Interviewer: The target is a response regulatory domain-containing protein from Bradyrhizobium, possibly just one domain of it, and the binder is a nanobody. Which surface does it cover?

Target: MSVSTTPPRLSSPLTGRRILVVEDEYFLADDIGKALRALGAEIAGPVGHIEDAVEMLHDGGVLDAAVLDVNIRAKPIFPVARELRARQVPFVFTTGYDRISIEPEFQDVPIWEKPIDIVAMVQNLASLVDGQPSSPQPSSPERAAPAG

Starting nanobody: QVQLQESGGGLVAAGGSLRLSCAASGNPISSYNVGWYRQAPGKERELVASITRSGSTAYADSVKGRFTISRDNAKNTVYLAMASLKPEDTAVYYCAASRIIYYSGNGWILGSADYWGQGTQVTVSS

The predicted pose of the binder on its target:
Amino acid sequence: MSVSTTPPRLSSPLTGRRILVVEDEYFLADDIGKALRALGAEIAGPVGHIEDAVEMLHDGGVLDAAVLDVNIRAKPIFPVARELRARQVPFVFTTGYDRISIEPEFQDVPIWEKPIDIVAMVQNLASLVDGQPSSPQPSSPERAAPAG
Amino acid sequence: QVQLQESGGGLVAAGGSLRLSCAASGNPISSYNVGWYRQAPGKERELVASITRSGSTAYADSVKGRFTISRDNAKNTVYLAMASLKPEDTAVYYCAASRIIYYSGNGWILGSADYWGQGTQVTVSS
């Protein structure tokens, strides 16, 4: 066996996880959703407007992670990101070619520039979910540092 | 699986110029954001310049106006052109590649770089 094609622990690392996708580019949102579902996730959305994203935050469903386009129809995503941060929900940003400033409080958040390697992005998101100190199920050793 | 190899370092007099190259093999460099880092003896490694996949650049204040990062995806190479070199620029220079970037408030920086070169020494004599 010269190459392992099997992930170290899981073939569906987002099983039981509900992931919010905020992206206004229709085909990209669809492709992200498909990649997340391939890892076992349930999708909240996808939504293409910040107002719909806010509604998703307030509908009472649990969110385990999010993918946030920083430039949704030229409106800042940062109120949504701030709410997720307050709930300790991990997230990543996607960004287009446009140069926008990221608020200083989000300097620790991974950013994926379009065009996105979607497989790599969703695997990175899965790692963020797995590394959370909140109660993952029993087979995970809890050795993660507190920072995020 | 990109492998990175730096070249172009050496000894240069203050005020001189060098051009570092970061040649990639395995995967195309076009799939990665690339940064140049440097580490002087006894100092922490610092990001000097970065270039995103789309070509957006950022520079540390200490090199702004003197260094230029560029990419040539057809040659699978990223460059750091260094001009007006100072003794303070003496360091081992590394290129690094990542699919993730972060915004530091002053520019784009690489996240945990997936791949690093072995480094090339730049020595600027006074």
């Amino acid at each position: 066996m010269s190459v392992s094609t099997t992930p170290p622990r899981l073939s569906s690392p987002l099983t039981g996880r509900r992931i919010l996708v905020v992206e206004d580019e229709y085909f990209l949102a669809d492709d992200i959703g498909k990649a997340l579902r391939a890892l076992g996730a349930e999708i909240a959305g996808p939504v293409g407007h910040i107002e719909d994203a806010v509604e998703m935050l307030h509908d009472g469903g649990v969110l385990d992670a999010a993918v946030l386009d920083v430039n949704i129809r030229a409106k800042p995503i940062f109120p949504v990101a701030r709410e997720l941060r307050a709930r300790q929900v991990p997230f990543v940003f996607t960004t287009g070619y446009d140069r926008i400033s990221i608020e200083p409080e989000f300097q620790d958040v991974p950013i994926w520039e379009k065009p996105i390697d979607i497989v790599a992005m969703v695997q990175n998101l899965a790692s963020l979910v797995d590394g959370q100190p909140s109660s993952p199920q029993p087979s995970s050793p809890e050795r993660a540092a507190p920072a995020g | 699986q990109v492998q990175l190899q730096e070249s172009g370092g050496g000894l240069v007099a203050a005020g001189g110029s060098l051009r570092l190259s970061c040649a990639a093999s395995g995967n195309p460099i076009s799939s990665y954001n690339v940064g140049w880092y440097r580490q002087a003896p006894g100092k922490e490694r610092e990001l000097v310049a970065s270039i995103t996949r789309s070509g957006s650049t950022a520079y540390a204040d200490s090199v702004k106006g003197r260094f230029t990062i560029s990419r040539d995806n057809a040659k699978n190479t990223v460059y750091l052109a260094m001009a007006s070199l100072k003794p303070e620029d003496t360091a081992v220079y590394y290129c690094a590649a990542s699919r993730i970037i972060y915004y530091s408030g002053n520019g784009w920086i690489l996240g945990s770089a997936d791949y690093w070169g072995q480094g090339t020494q730049v020595t600027v004599s006074s």

Designer: It covers the target's I111–E113 strand and the loops around it. With each chain numbered sequentially, the binder's CDR2 loop gathers around target E113. CDR3 pairs its backbone with target I111, lies against P110 and W112, and forms a salt bridge to D117. The structures and binding effects I describe are all predicted, not measured.

Interviewer: The first mutant is R53K+Y102F+I109W. What do the original residues touch?

Designer: R53, in CDR2, hydrogen bonds to the backbone of target E113 and P115. In CDR3, Y102 rests on target D108, V109 and P110, while I109 has no lasting contact. The mutant ranks higher and becomes the parent sequence. The pose shifts, with K53 still bonding to both backbones and also leaning on E113. F102 covers the same patch, suggesting the hydroxyl is dispensable, and W109 makes no consistent contact. No one mutation can take the credit.

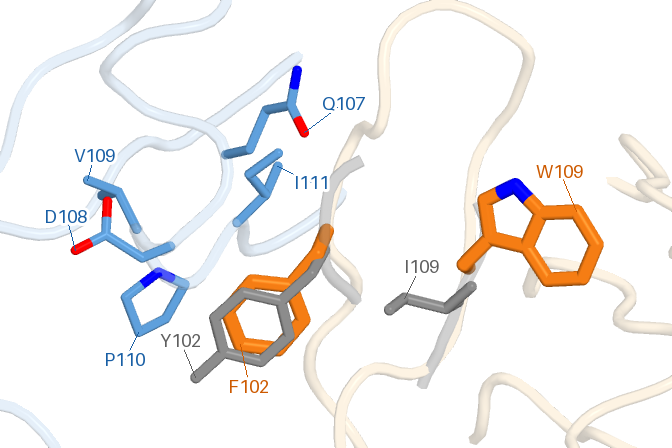
Y102F and I109W near target Q107–I111, with the old binder laid onto the new pose, old side chains gray, new ones orange and target residues blue. Here and below, any dashes link polar atoms that lie close in one sampled model; the text goes by what most predictions agree on, which may be fewer bonds.

Interviewer: What about N33H+I100D+F102Y?

Designer: N33, in CDR1, grazes target E113. In CDR3, I100 sits on target P110 and W112, and F102 on D108–P110. Computed binding goes down sharply, and no reliable pose emerges. Tyrosine at 102 works in the starting design, so I suspect the aspartate, a charge facing two largely nonpolar rings, though it is not tested alone.

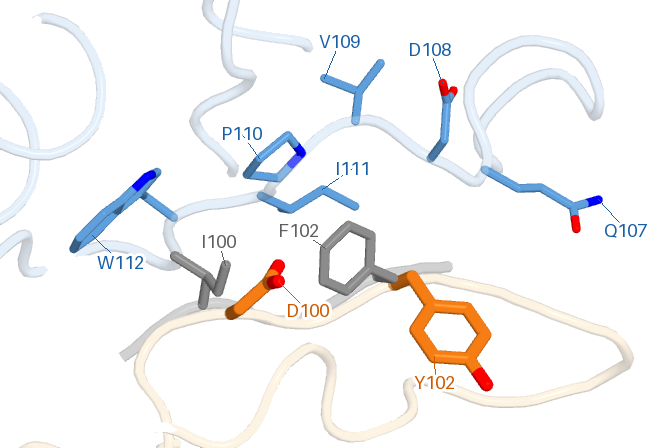
F102Y and I100D laid onto the parent's pose, beside target Q107–W112.

Interviewer: And G111F, in the binder's CDR3?

Designer: That glycine has no regular contact with the target. The mutant ranks far lower, without a dependable pose. Contacts don't explain this; perhaps the loop needs glycine's flexibility or small size to hold its shape.

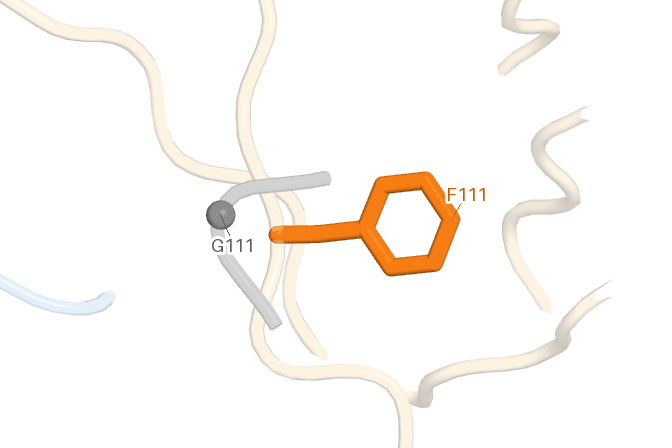
G111F laid onto the parent's pose, with no target residue close enough to draw.

Interviewer: How does R99K+I101L+Y103R fare?

Designer: All three are in CDR3. Binder R99 lies on target W112 and forms the salt bridge to D117, I101 pairs backbones with target I111, and Y103 hydrogen bonds to target S101 while resting on it and I102. Computed binding drops steeply, and the binder cannot be placed with confidence. Lysine keeps the charge and leucine the greasiness, but their shapes differ, and arginine replaces a ring with a charge. Any of these could be responsible.

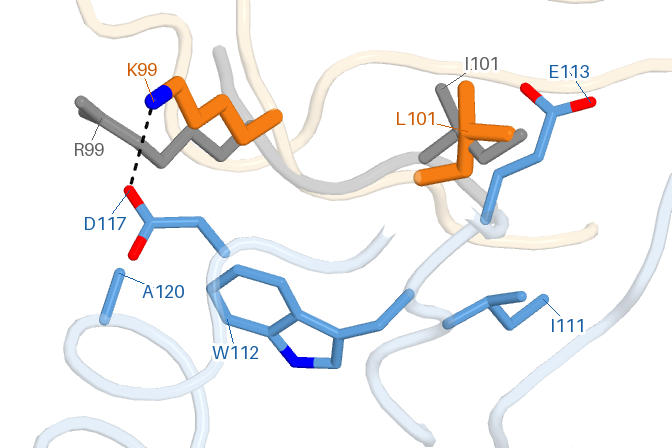
R99K and I101L with target I111, W112, E113, D117 and A120.

Interviewer: Back in CDR2, what does S54H do?

Designer: S54 hydrogen bonds to the target's R99 and E113. With histidine the design ranks much lower, and its pose is uncertain. A ring probably cannot fit where the small hydroxyl links those residues.

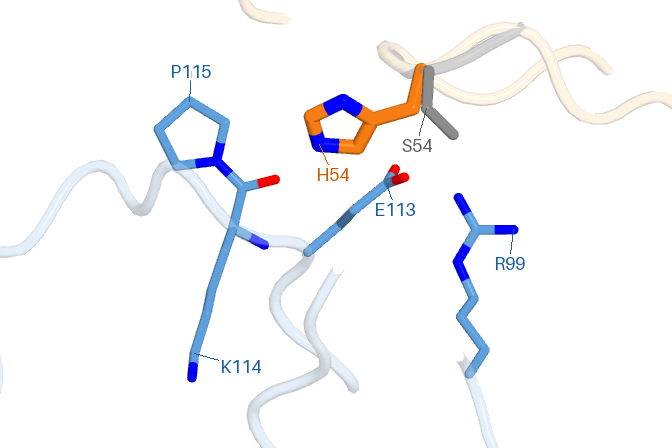
S54H laid onto the parent's pose, near target R99, E113, K114 and P115.

Interviewer: Take Y103L alone.

Designer: It replaces the tyrosine that bonds to target S101 and lies against I102. Computed binding falls a long way, leaving no trustworthy pose. Leucine is shorter and has no hydrogen-bonding side chain, so a nonpolar group alone seems insufficient here.

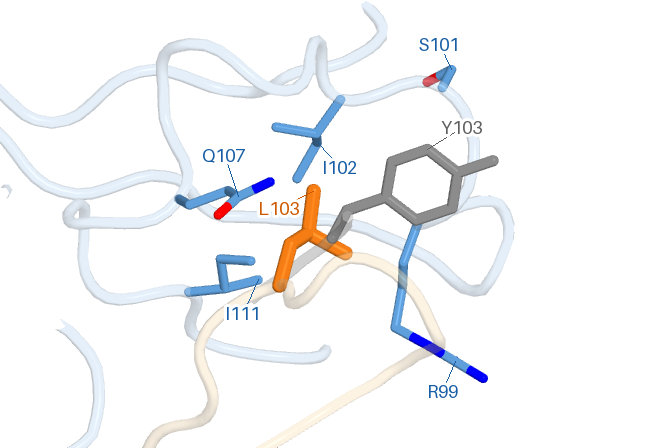
Y103L with target R99, S101, I102, Q107 and I111.

Interviewer: What happens with S56A+I100M+S112Y?

Designer: S56, in CDR2, hydrogen bonds to target R99. In CDR3, I100 covers target P110 and W112, and S112 brushes P141–R143 in the target's tail. This mutant ranks far below the parent sequence. In a shifted pose, A56 presses on target R99 without the hydrogen bond, M100 keeps isoleucine's partners, and Y112 only skims target Q137. Flexible methionine might fit less snugly, but the three effects can't be separated.

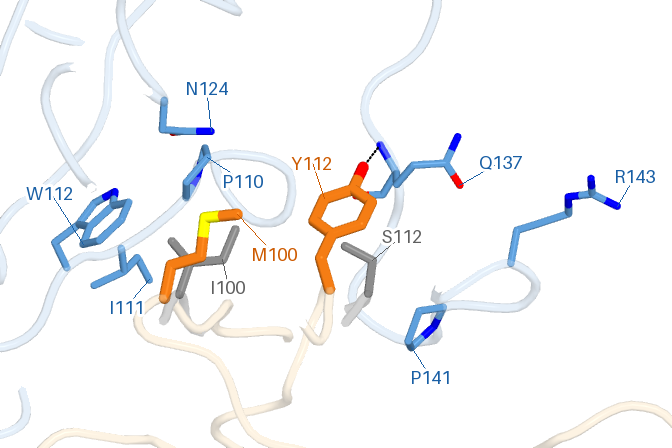
I100M and S112Y with target residues including P110, W112, Q137, P141 and R143.

Interviewer: And S54Y?

Designer: Again the serine bonded to target R99 and E113 is replaced. Computed binding goes down heavily, with no convincing pose. Tyrosine has a hydroxyl too, but at the end of a large ring. As with histidine, lack of room is the likely cause.

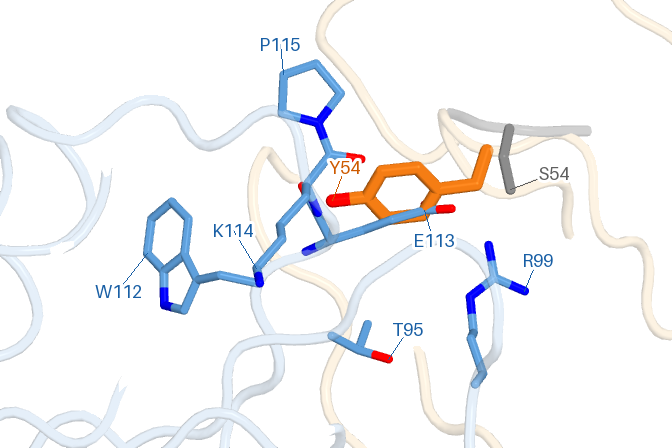
S54Y laid onto the parent's pose, among target T95, R99 and W112–P115.

Interviewer: What about S56G?

Designer: It removes the side chain that hydrogen bonds to target R99. The mutant ranks far higher and is the new parent sequence. The pose shifts, and G56 hardly meets that arginine. The extra room, or glycine's backbone freedom, may let CDR2 settle in a way that is worth more than the bond.

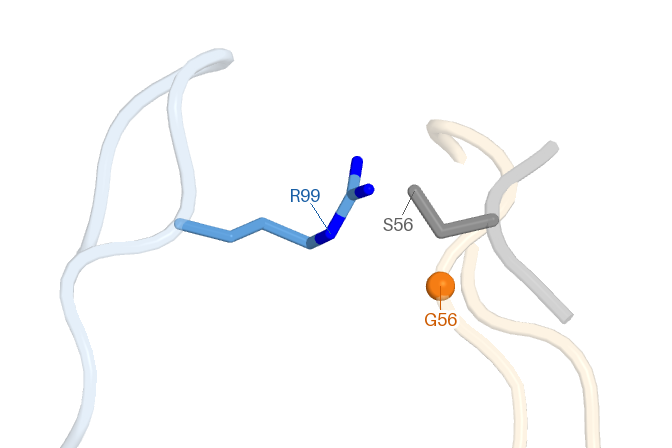
S56G beside target R99.

Interviewer: Then G56A?

Designer: That adds a methyl where glycine only grazes target R99. Computed binding goes down a great deal. The pose moves and A56 lies against the arginine. Even this small group seems to crowd the site or restrict the loop.

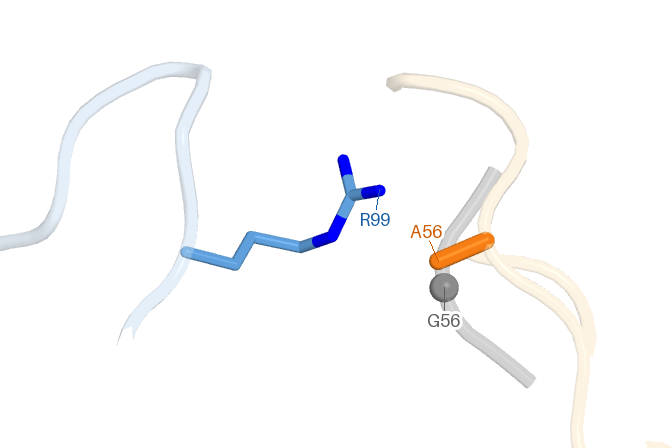
G56A beside target R99.

Interviewer: How about T52R, also in CDR2?

Designer: T52 hydrogen bonds to target E113. The arginine mutant ranks much lower. R52 does form a salt bridge with E113, bond to the backbone of target Y97 and D98, and touch target I100. But the pose shifts: S54 loses its bond to target R99, binder I100 leaves P110, and Y103 stops packing against S101. The long side chain apparently wins its contacts at the expense of the wider fit.

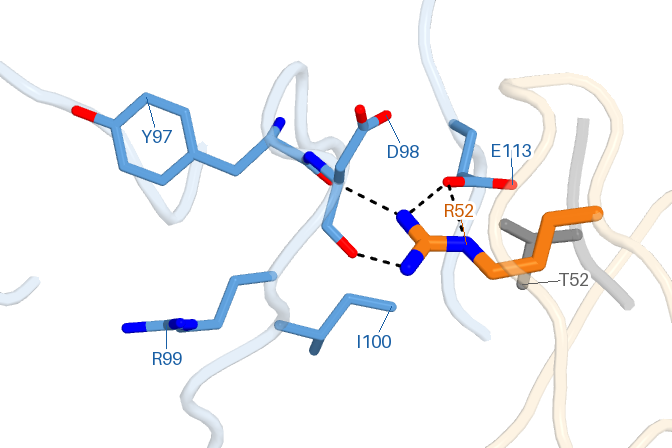
T52R with target Y97–I100 and E113.

Interviewer: And the opposite charge, T52E?

Designer: The same threonine bond to target E113 is at stake. Computed binding plunges, and no pose is credible. Glutamate would probably repel E113, and since both long, charged replacements do badly, size may matter too.

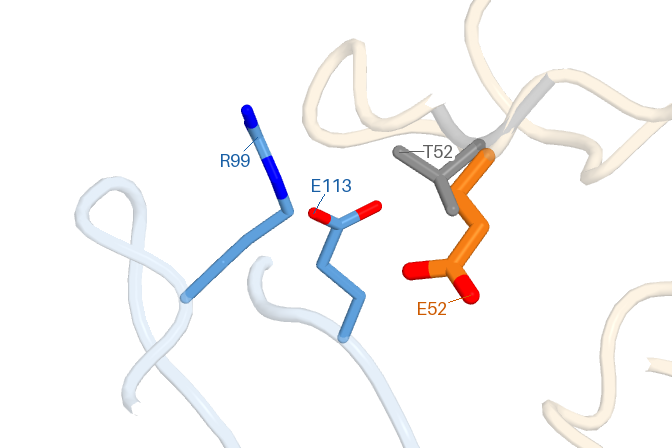
T52E laid onto the parent's pose, near target R99 and E113.

Interviewer: What comes of K53V?

Designer: K53 lies on target E113, bonds to it through its own backbone, and reaches the backbone of E113 and P115 with its side chain. Valine ranks far lower. Only the bond from the binder's backbone survives, the pose shifts, and S54 loses its bond to target R99. The position seems to need a long hydrogen-bond donor, which lysine and arginine both provide.

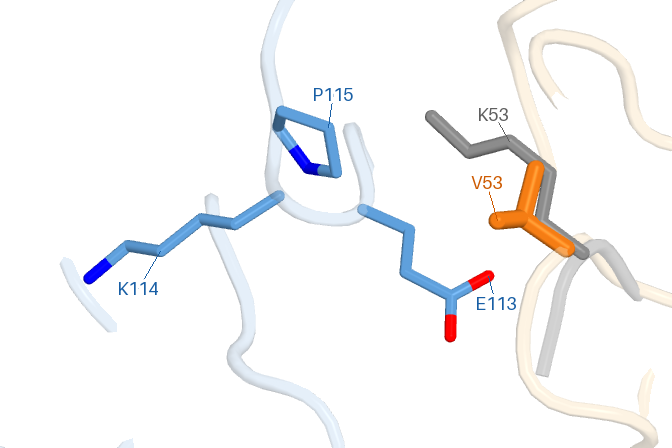
K53V with target E113, K114 and P115.

Interviewer: In CDR3, what does S104R do?

Designer: S104 touches target Q107 and hydrogen bonds to it. Computed binding goes up, so this mutant becomes the parent sequence. R104 rests against Q107 without the hydrogen bond. Its longer chain may cover more surface, though the contacts don't clearly account for the gain.

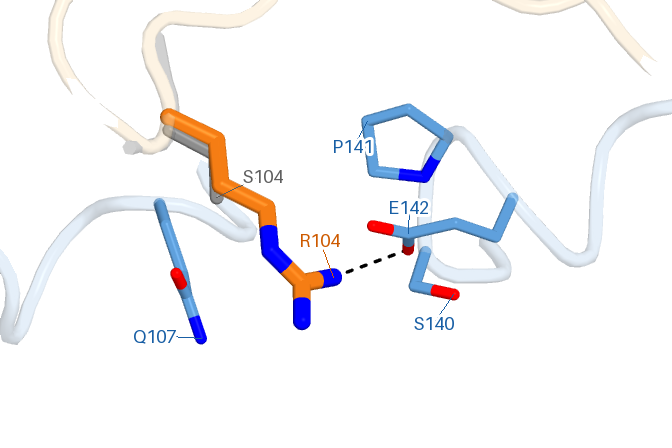
S104R with target Q107, S140, P141 and E142.

Interviewer: And G56E?

Designer: The glycine is in only faint contact with target R99. This mutant ranks far lower. E56 forms a salt bridge with that arginine, and in the shifted pose binder W108 gains contact with target I102. However, T52 loses its bond to E113, and S54 loses its backbone bonds to target R99 and E113. Serine, alanine and glutamate all trail glycine, suggesting that a side chain here disturbs how CDR2 sits.

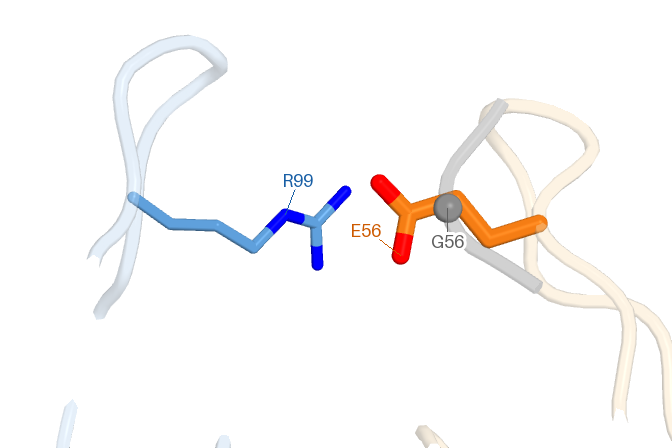
G56E beside target R99.

Interviewer: Which design is best overall?

Designer: The one carrying R53K+S56G+Y102F+S104R+I109W. It ranks far above the start, and its interface is predicted with confidence.

Final nanobody: QVQLQESGGGLVAAGGSLRLSCAASGNPISSYNVGWYRQAPGKERELVASITKSGGTAYADSVKGRFTISRDNAKNTVYLAMASLKPEDTAVYYCAASRIIFYRGNGWWLGSADYWGQGTQVTVSS

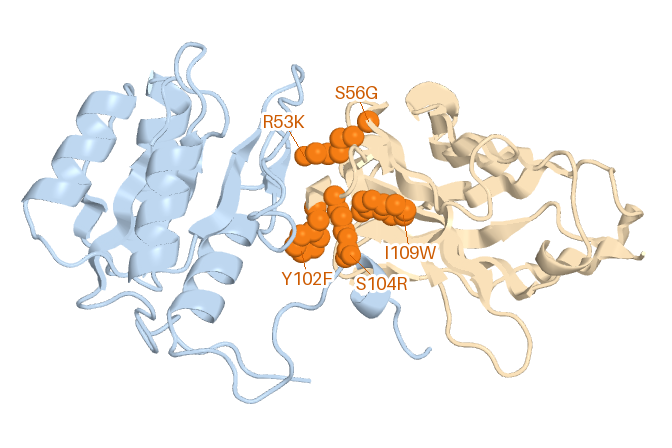
The whole final complex, with the target pale blue, the binder pale orange and side chains that differ from the start as orange spheres.

Interviewer: So what does this target want from a binder?

Designer: Around target E113 and R99, the predictions favor a compact CDR2: small hydroxyl side chains at 52 and 54, a long donor such as lysine at 53 to reach the target's backbone, and glycine at 56.

In CDR3, they favor keeping the binder's arginine at 99 against target D117 and W112, isoleucine at 100 over P110 and W112, and isoleucine at 101 paired with I111, though these positions change only in combination. An aromatic ring at 102 covers target D108–P110, tyrosine at 103 meets S101 and I102, and arginine at 104 lies on Q107. Binder W108, never varied, rests on target R99 and I111.

They disfavor rings at 54, valine at 53, leucine at 103, and phenylalanine in place of the binder's G111, even though that glycine makes no lasting contact. They also argue against long, charged side chains at 52 or 56, where a new salt bridge comes with lost contacts elsewhere and much weaker computed binding.